# Reshaping a minibinder against an Mrr-like domain

The target is an Mrr-like domain-containing protein from Bacteroidota, possibly just one domain of it.

Target sequence: MTFLDLLRNYRNEAISTRDQGDRFERLMQAYLLTEPIYQREIKTVWLWNEFPGRDSIAGQDTGIDLVAQTKTGDYWAVQCKFYGEKSSISKSEVDTFLSTSGRAFEIDGKQHRFNRRLWISTTNKWTSTAEATLSGQDPAVNRIKSVSKIMKI

The starting design is a helical minibinder of 74 residues.

Starting sequence: DRAFEILAKIMKEIVKKGAFELLDLFVKIYLKLQKLGDDEKYRKIYEVLSKYKENPSEKEIEEILEEILKILEQ

Predicted starting complex, target first:
């Protein structure tokens, strides 16, 4: 069974588009917790709705799906999207993520900022305007195509 | 340390089998175990994880995870 076959099973077994997204977010949460290159750095990973700092960042569409806390106390904002292979990531999706992940947030009265930004997707196709928007951002947006990483299972 | 190595193998088997329902349980257990300060519970959980063998069925994975959860919630 290939990883592409596994993704097709996720698509076929999902009850709705929201259910597909929820399953992919859980998969990526487990991936970040267990993958050796991330496991060495990461203390915990929340779904956005479980993130204690979320109340400081009001809004319905934050563009952040997961938040990781590192063992050194830093925070990573993570967008993860389950796209079709031919789908392209648009500028508007990037803009939402950059806007939200650039804001400070509060946990237990202490202010924090995201120190790293990750974008995990099942496509490697980006519009030219999306590529241009990512250029020069601080912190940079690291892009990970999860298909190839998970296939090493 | 050794427990988390076995858990990482279990996660890969869950994904390989497409056992989506077990991911929620897996993450719950993983995070609770990270926060566990009880050495006796940790030893019991390690003993359960040591039952893990290569190519487990989905049901065998579920049984391991459920047994661990029972210990964590004692």
């Amino acid at each position: 069974m290939t990883f592409l076959d596994l993704l097709r099973n996720y698509r076929n077994e999902a009850i709705s588009t929201r259910d597909q997204g929820d399953r992919f977010e859980r998969l990526m949460q487990a991936y970040l917790l267990t993958e050796p290159i991330y496991q060495r750095e990461i203390k915990t990973v929340w779904l956005w709705n479980e993130f204690p700092g979320r109340d400081s960042i009001a809004g319905q569409d934050t563009g952040i799906d997961l938040v990781a806390q590192t063992k050194t106390g830093d925070y990573w904002a993570v967008q993860c999207k389950f796209y079709g292979e031919k789908s392209s990531i648009s500028k508007s999706e990037v803009d939402t993520f950059l806007s939200t992940s650039g804001r400070a947030f509060e946990i237990d009265g202490k202010q924090h900022r995201f120190n790293r930004r990750l974008w995990i997707s099942t496509t490697n196709k980006w519009t030219s305007t999306a590529e241009a928007t990512l250029s020069g951002q601080d912190p940079a947006v690291n892009r990970i195509k999860s298909v190839s990483k998970i296939m090493k299972i | 340390d050794r427990a988390f190595e076995i858990l990482a193998k279990i996660m890969k088997e869950i994904v390989k089998k497409g056992a989506f329902e077990l991911l929620d349980l897996f993450v719950k257990i993983y995070l609770k175990l990270q926060k566990l300060g009880d050495d006796e519970k940790y030893r019991k959980i390690y003993e359960v994880l040591s039952k893990y063998k290569e190519n487990p069925s989905e049901k065998e994975i579920e049984e391991i995870l459920e047994e661990i959860l029972k210990i964590l919630e004692q």

The binder's second helix lies along the target helix that carries Arg23, Arg26, Leu27, Ala30, Leu33 and Thr34. Most contact is side-chain packing, joined by a salt bridge from binder Asp24 to target Arg26 and hydrogen bonds from binder Tyr30. The binder's first helix reaches the target's Leu27, Ala30 and Ile153.

Every structure and binding effect here is a computed estimate, not a measurement. Each mutant is built on and compared with the current lead, initially the starting design, and all changes are in the binder.

## Lys16Glu

Lys16, in the first helix, rests against the target's terminal Ile153. What does reversing its charge do?

Computed binding is essentially unchanged, and the change is not kept. Glu16 has no lasting contact with the target, so the touch on Ile153 probably contributes little.

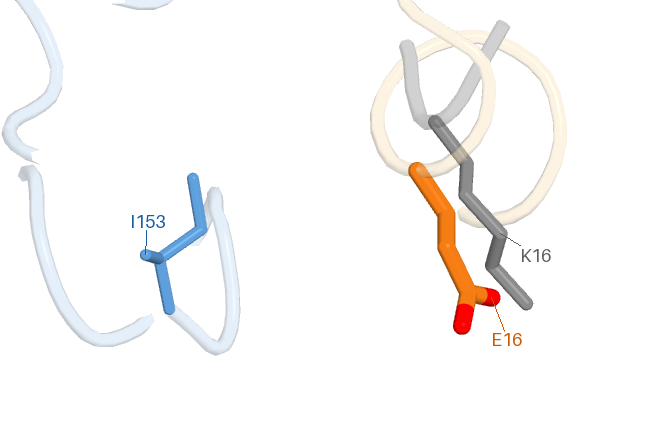
Lys16Glu near Ile153, with the old side chain in gray, the new one in orange and target residues in blue. Each close-up shows one of several predicted models, with close polar atoms joined by dashes; only those that persist from model to model count as bonds in the text.

## Leu23Asp

Leu23, in the second helix, lies against the target's Arg26 and Leu27. How does aspartate fare there?

It is predicted to destabilize the complex severely and is discarded. No reliable bound arrangement emerges. Despite the nearby arginine, the likely problem is the cost of stripping water from a charged group to place it against Leu27.

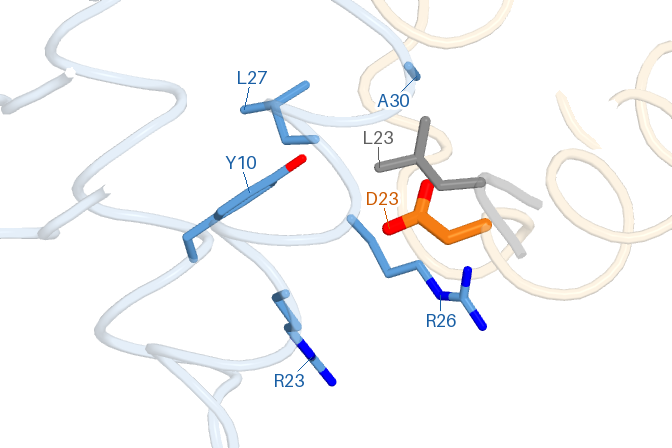
Leu23Asp, overlaid on the earlier pose, with target Tyr10, Arg23, Arg26, Leu27 and Ala30.

## Lys16Tyr

What if Lys16, the neighbor of target Ile153, becomes aromatic?

The mutant ranks about level with the current lead, so lysine stays. Tyr16 also leans on Ile153, but the ring apparently adds little at this spot.

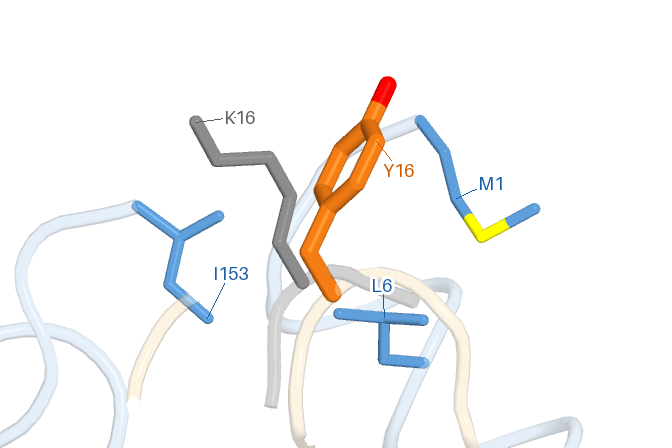
Lys16Tyr with target Met1, Leu6 and Ile153.

## Asp24His and Phe26Met

In the second helix, Asp24 forms a salt bridge with target Arg26, while Phe26 covers target Ala30 and Thr34. What follows when both are replaced?

Computed binding goes down sharply, and neither change is kept. The binder's placement becomes uncertain. Histidine lacks the negative charge for the bridge, and methionine lacks the broad, rigid ring, so either or both could be responsible.

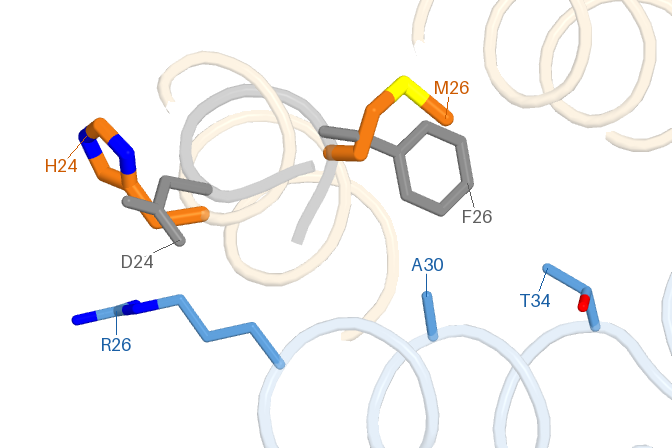
Asp24His and Phe26Met with target Arg26, Ala30 and Thr34.

## Leu31His

Leu31, further along the second helix, touches the target's Leu33 and the strand residue Thr44. How does histidine compare?

It is predicted to strengthen binding, and this mutant becomes the current lead. His31 keeps those contacts, reaches target Val45 and hydrogen-bonds to its backbone. A ring that both packs and offers a polar partner plausibly suits a strand with backbone groups available.

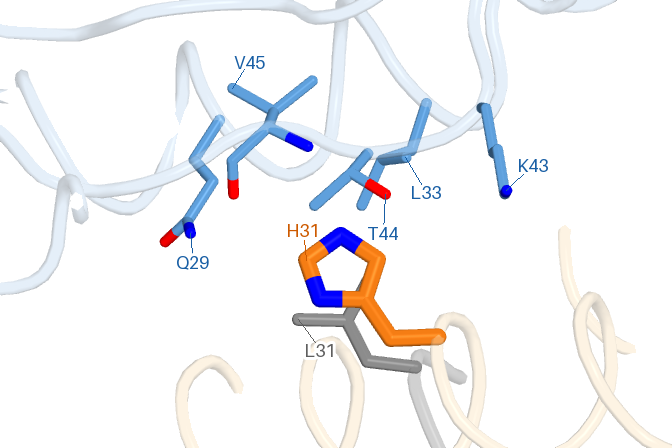
Leu31His with target Gln29, Leu33, Lys43, Thr44 and Val45.

## Tyr30Met

Tyr30, in the second helix, sits against target Leu33 and Thr34 and hydrogen-bonds to the Leu33 backbone. What happens with methionine?

The mutant ranks better and takes over as the current lead. Met30 keeps the packing without the hydrogen bond. Elsewhere, binder Phe4 meets target Gln39, Leu23 reaches target Ala30, and the Phe20 backbone bonds to target Arg26, while Asp24, Val27 and His31 lose some packing. The flexible side chain may let the helices settle more comfortably.

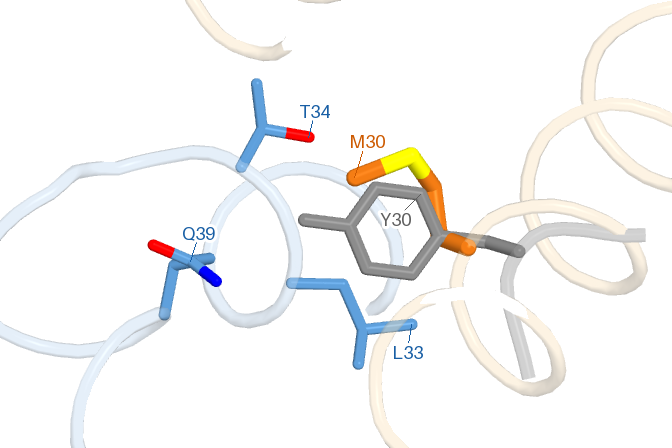
Tyr30Met with target Leu33, Thr34 and Gln39.

## Leu7Arg

Leu7, in the first helix, has no consistent contact with the target. What does a long, positive side chain do here?

Computed binding falls a long way, so leucine stays. Arg7 reaches target Thr34 and forms a salt bridge with Glu35, but the binder shifts: Phe4 leaves target Gln39, Val27 leaves Gln29 and Met30 leaves Leu33. The bridge seemingly cannot repay the disturbed packing.

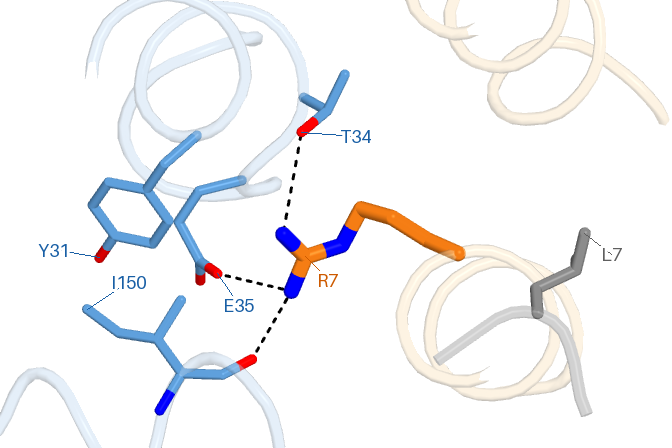
Leu7Arg, with the old binder overlaid on the new pose, near target Tyr31, Thr34, Glu35 and Ile150.

## Gln34Lys

Gln34, late in the second helix, hydrogen-bonds to the target's Gln39 side chain and the backbones of Gln39 and Ile42, and lies against Gln39 and Lys43. How does lysine behave there?

Predicted binding holds about steady, and the change is not adopted. Lys34 retains the backbone bonds and touches target Leu33 and Lys43, but comes close to the like-charged Lys71. Gains and losses may cancel.

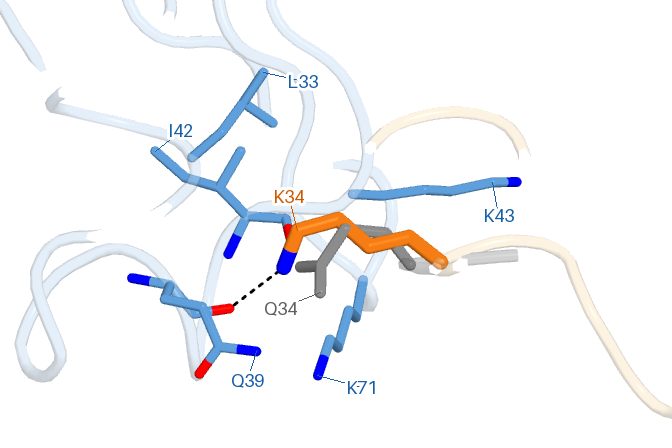
Gln34Lys with target Leu33, Gln39, Ile42, Lys43 and Lys71.

## Gln34Leu

And if Gln34, with its bonds to target Gln39 and Ile42, becomes leucine?

Again the ranking hardly moves, and glutamine remains. Leu34 only grazes the surrounding target residues and loses the hydrogen bonds. Those bonds may be worth little more than the ones the same groups could make with water.

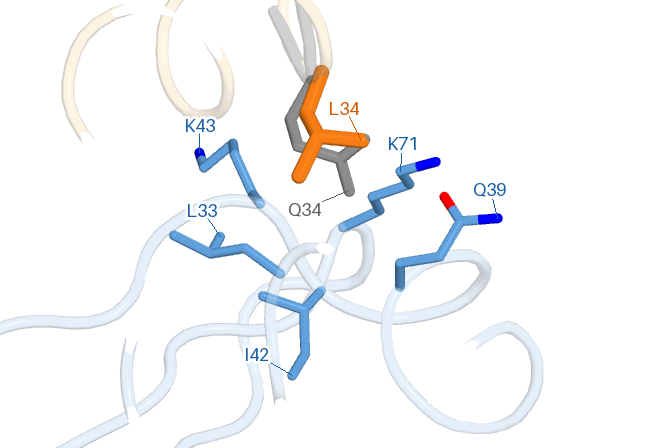
Gln34Leu with target Leu33, Gln39, Ile42, Lys43 and Lys71.

## Phe20Tyr and Glu21Met

Early in the second helix, Phe20 nestles against target Tyr10 and Arg23, and its backbone bonds to Arg26. Glu21 has no regular target partner at this stage. What does changing both do?

The pair is predicted to weaken binding and is set aside. Tyr20 keeps the packing but not the backbone bond, and Met21 stays clear of the target. The added hydroxyl or the lost charge could matter, but the contacts do not settle which.

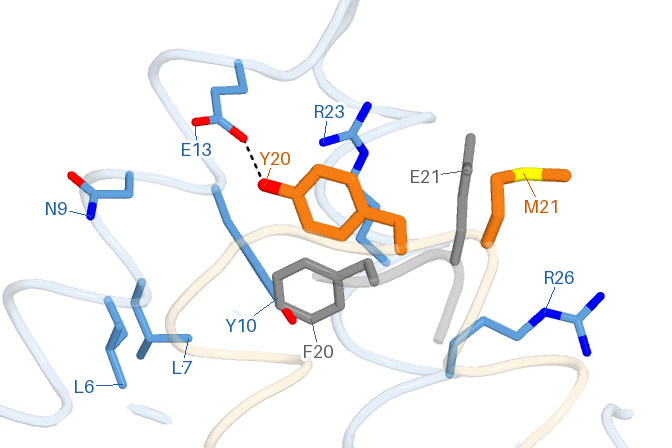
Phe20Tyr and Glu21Met with target Leu6, Leu7, Asn9, Tyr10, Glu13, Arg23 and Arg26.

## His31Ser

His31 lies on target Leu33 and Thr44 and bonds to the Val45 backbone. What is the effect of a smaller polar residue?

The mutant ranks far worse, so histidine stays. Ser31 merely brushes Leu33, and binder Phe20, Leu23 and Gln34 also lose contacts. Serine is probably too short to reach the strand, so polarity alone does not appear sufficient.

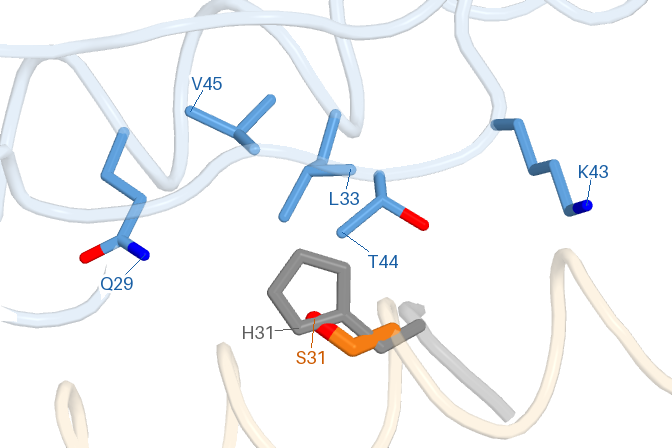
His31Ser with target Gln29, Leu33, Lys43, Thr44 and Val45.

## Met11Phe and Leu23Val

Met11, in the first helix, touches target Ala30, while Leu23 contacts target Arg26, Leu27 and Ala30. What comes of enlarging one and shrinking the other?

Computed binding goes up, and both changes enter the current lead. Phe11 spreads across target Leu27, Ala30, Tyr31 and Met151, while Val23 touches only Arg26. The binder's Gly18 backbone bonds to target Tyr10 and Asp24 again packs against Arg26, though Phe20 loses its backbone bond. The ring may fill a hydrophobic patch as valine makes room, but this mutant cannot separate their contributions.

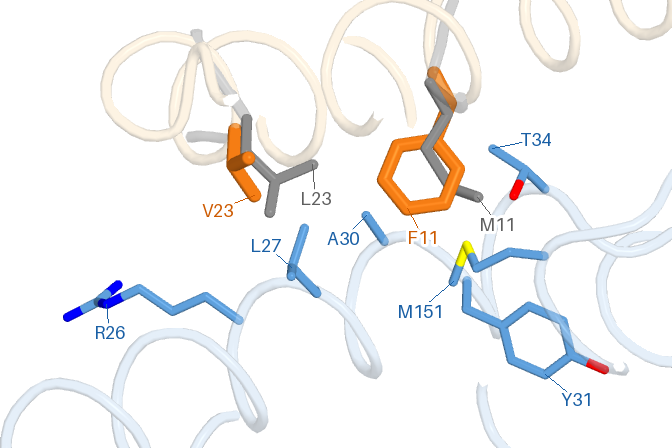
Met11Phe and Leu23Val with target Arg26, Leu27, Ala30, Tyr31, Thr34 and Met151.

## Lys16Ile and His31Gly

Lys16 now just skims target Leu6, while His31 still holds Leu33, Thr44 and the Val45 backbone. How do isoleucine and glycine fare together?

They are predicted to destabilize the complex greatly, and both are rejected. Ile16 meets target Ile153, but Gly31 loses hold of the target. Given the earlier single changes at these positions, glycine is the likelier cause: it removes the side chain and tends to loosen helices.

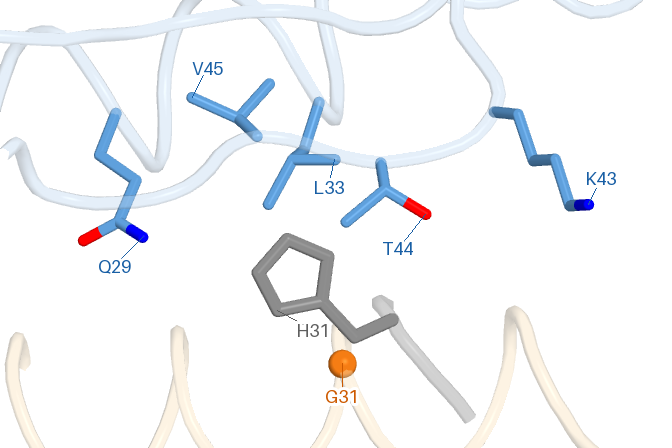
His31Gly with target Gln29, Leu33, Lys43, Thr44 and Val45.

## Phe11Met

Phe11 covers target Leu27, Ala30, Tyr31 and Met151. What if it returns to methionine while Val23 remains?

Computed binding goes down, so phenylalanine is retained. Met11 reaches Leu27 and Ala30 but misses Tyr31 and Met151. This isolates a benefit of the ring alongside Val23, probably from wider hydrophobic coverage. Whether valine itself helps remains open.

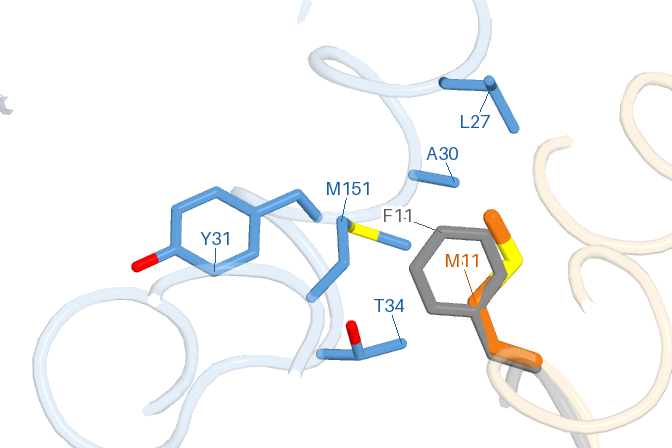
Phe11Met with target Leu27, Ala30, Tyr31, Thr34 and Met151.

## Phe20Ala and Glu58Phe

Phe20 now sits among target Leu6, Leu7, Tyr10, Arg23 and Leu27. Glu58, in the fourth helix, forms a salt bridge with target Arg11. What happens when both change?

The mutant ranks much worse and is dropped. Ala20 scarcely reaches Arg23, Phe58 finds no stable partner, and the bond from Gly18 to target Tyr10 disappears. The vacated pocket and the broken bridge could each contribute.

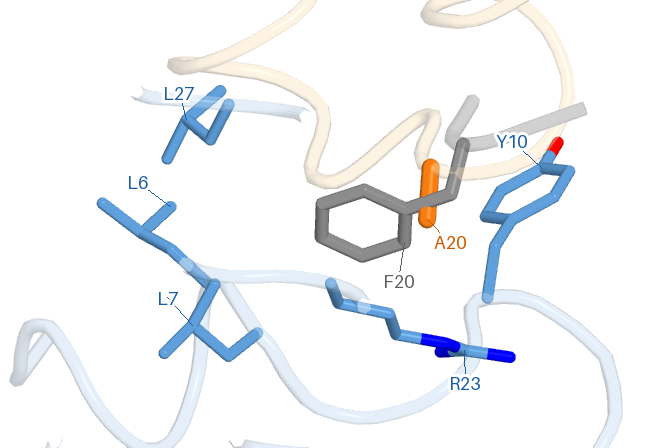
Phe20Ala with target Leu6, Leu7, Tyr10, Arg23 and Leu27.

## Phe26Asp

Phe26 still rests on target Ala30 and Thr34. How does aspartate do in its place?

It is predicted to weaken binding drastically and is not kept. No trustworthy bound structure results. A short, charged side chain presumably cannot cover this largely nonpolar surface, and it may also disturb the binder's own packing.

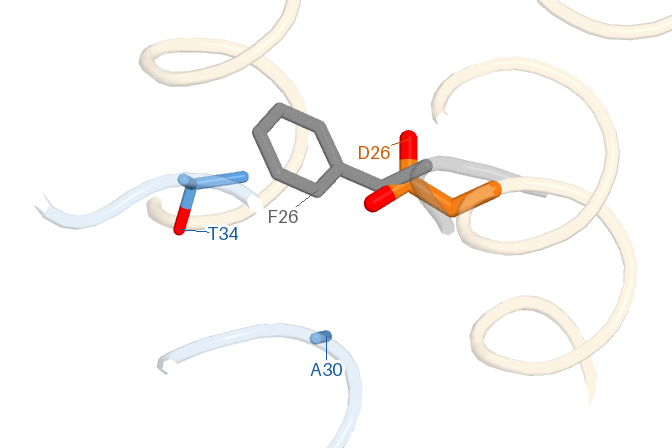
Phe26Asp with target Ala30 and Thr34.

## The resulting design

The best design overall carries Met11Phe, Leu23Val, Tyr30Met and Leu31His. It ranks far better than the start, and its interface is predicted with confidence.

Final sequence: DRAFEILAKIFKEIVKKGAFELVDLFVKIMHKLQKLGDDEKYRKIYEVLSKYKENPSEKEIEEILEEILKILEQ

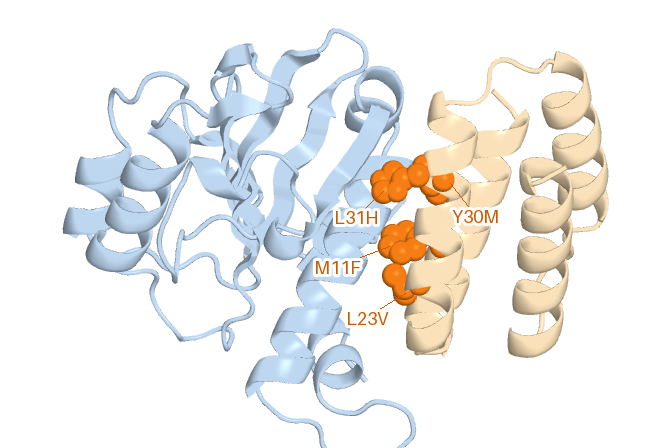
The final complex, with the target in pale blue, the binder in pale orange and side chains that differ from the start as orange spheres.

## What does this target want from a binder?

The predictions favor hydrophobic coverage of the target helix from Leu27 to Thr34. That means phenylalanine over methionine at binder position 11, a nonpolar residue at 23, phenylalanine retained at 26 and methionine over tyrosine at 30. Binder Phe20 fills the pocket by target Tyr10 and looks worth keeping, though it is only ever changed alongside another residue.

At binder position 31, they favor histidine, which both packs and bonds to the target's Val45 backbone. The final model also pairs binder Asp24 with target Arg26, and binder Glu21 and Glu58 with target Arg11, although no mutant isolates these salt bridges. Binder positions 16 and 34 tolerate varied side chains.

The predictions argue against aspartate at binder positions 23 and 26, very small residues at 31, and arginine at 7, where a new salt bridge comes with a shifted pose and lost packing.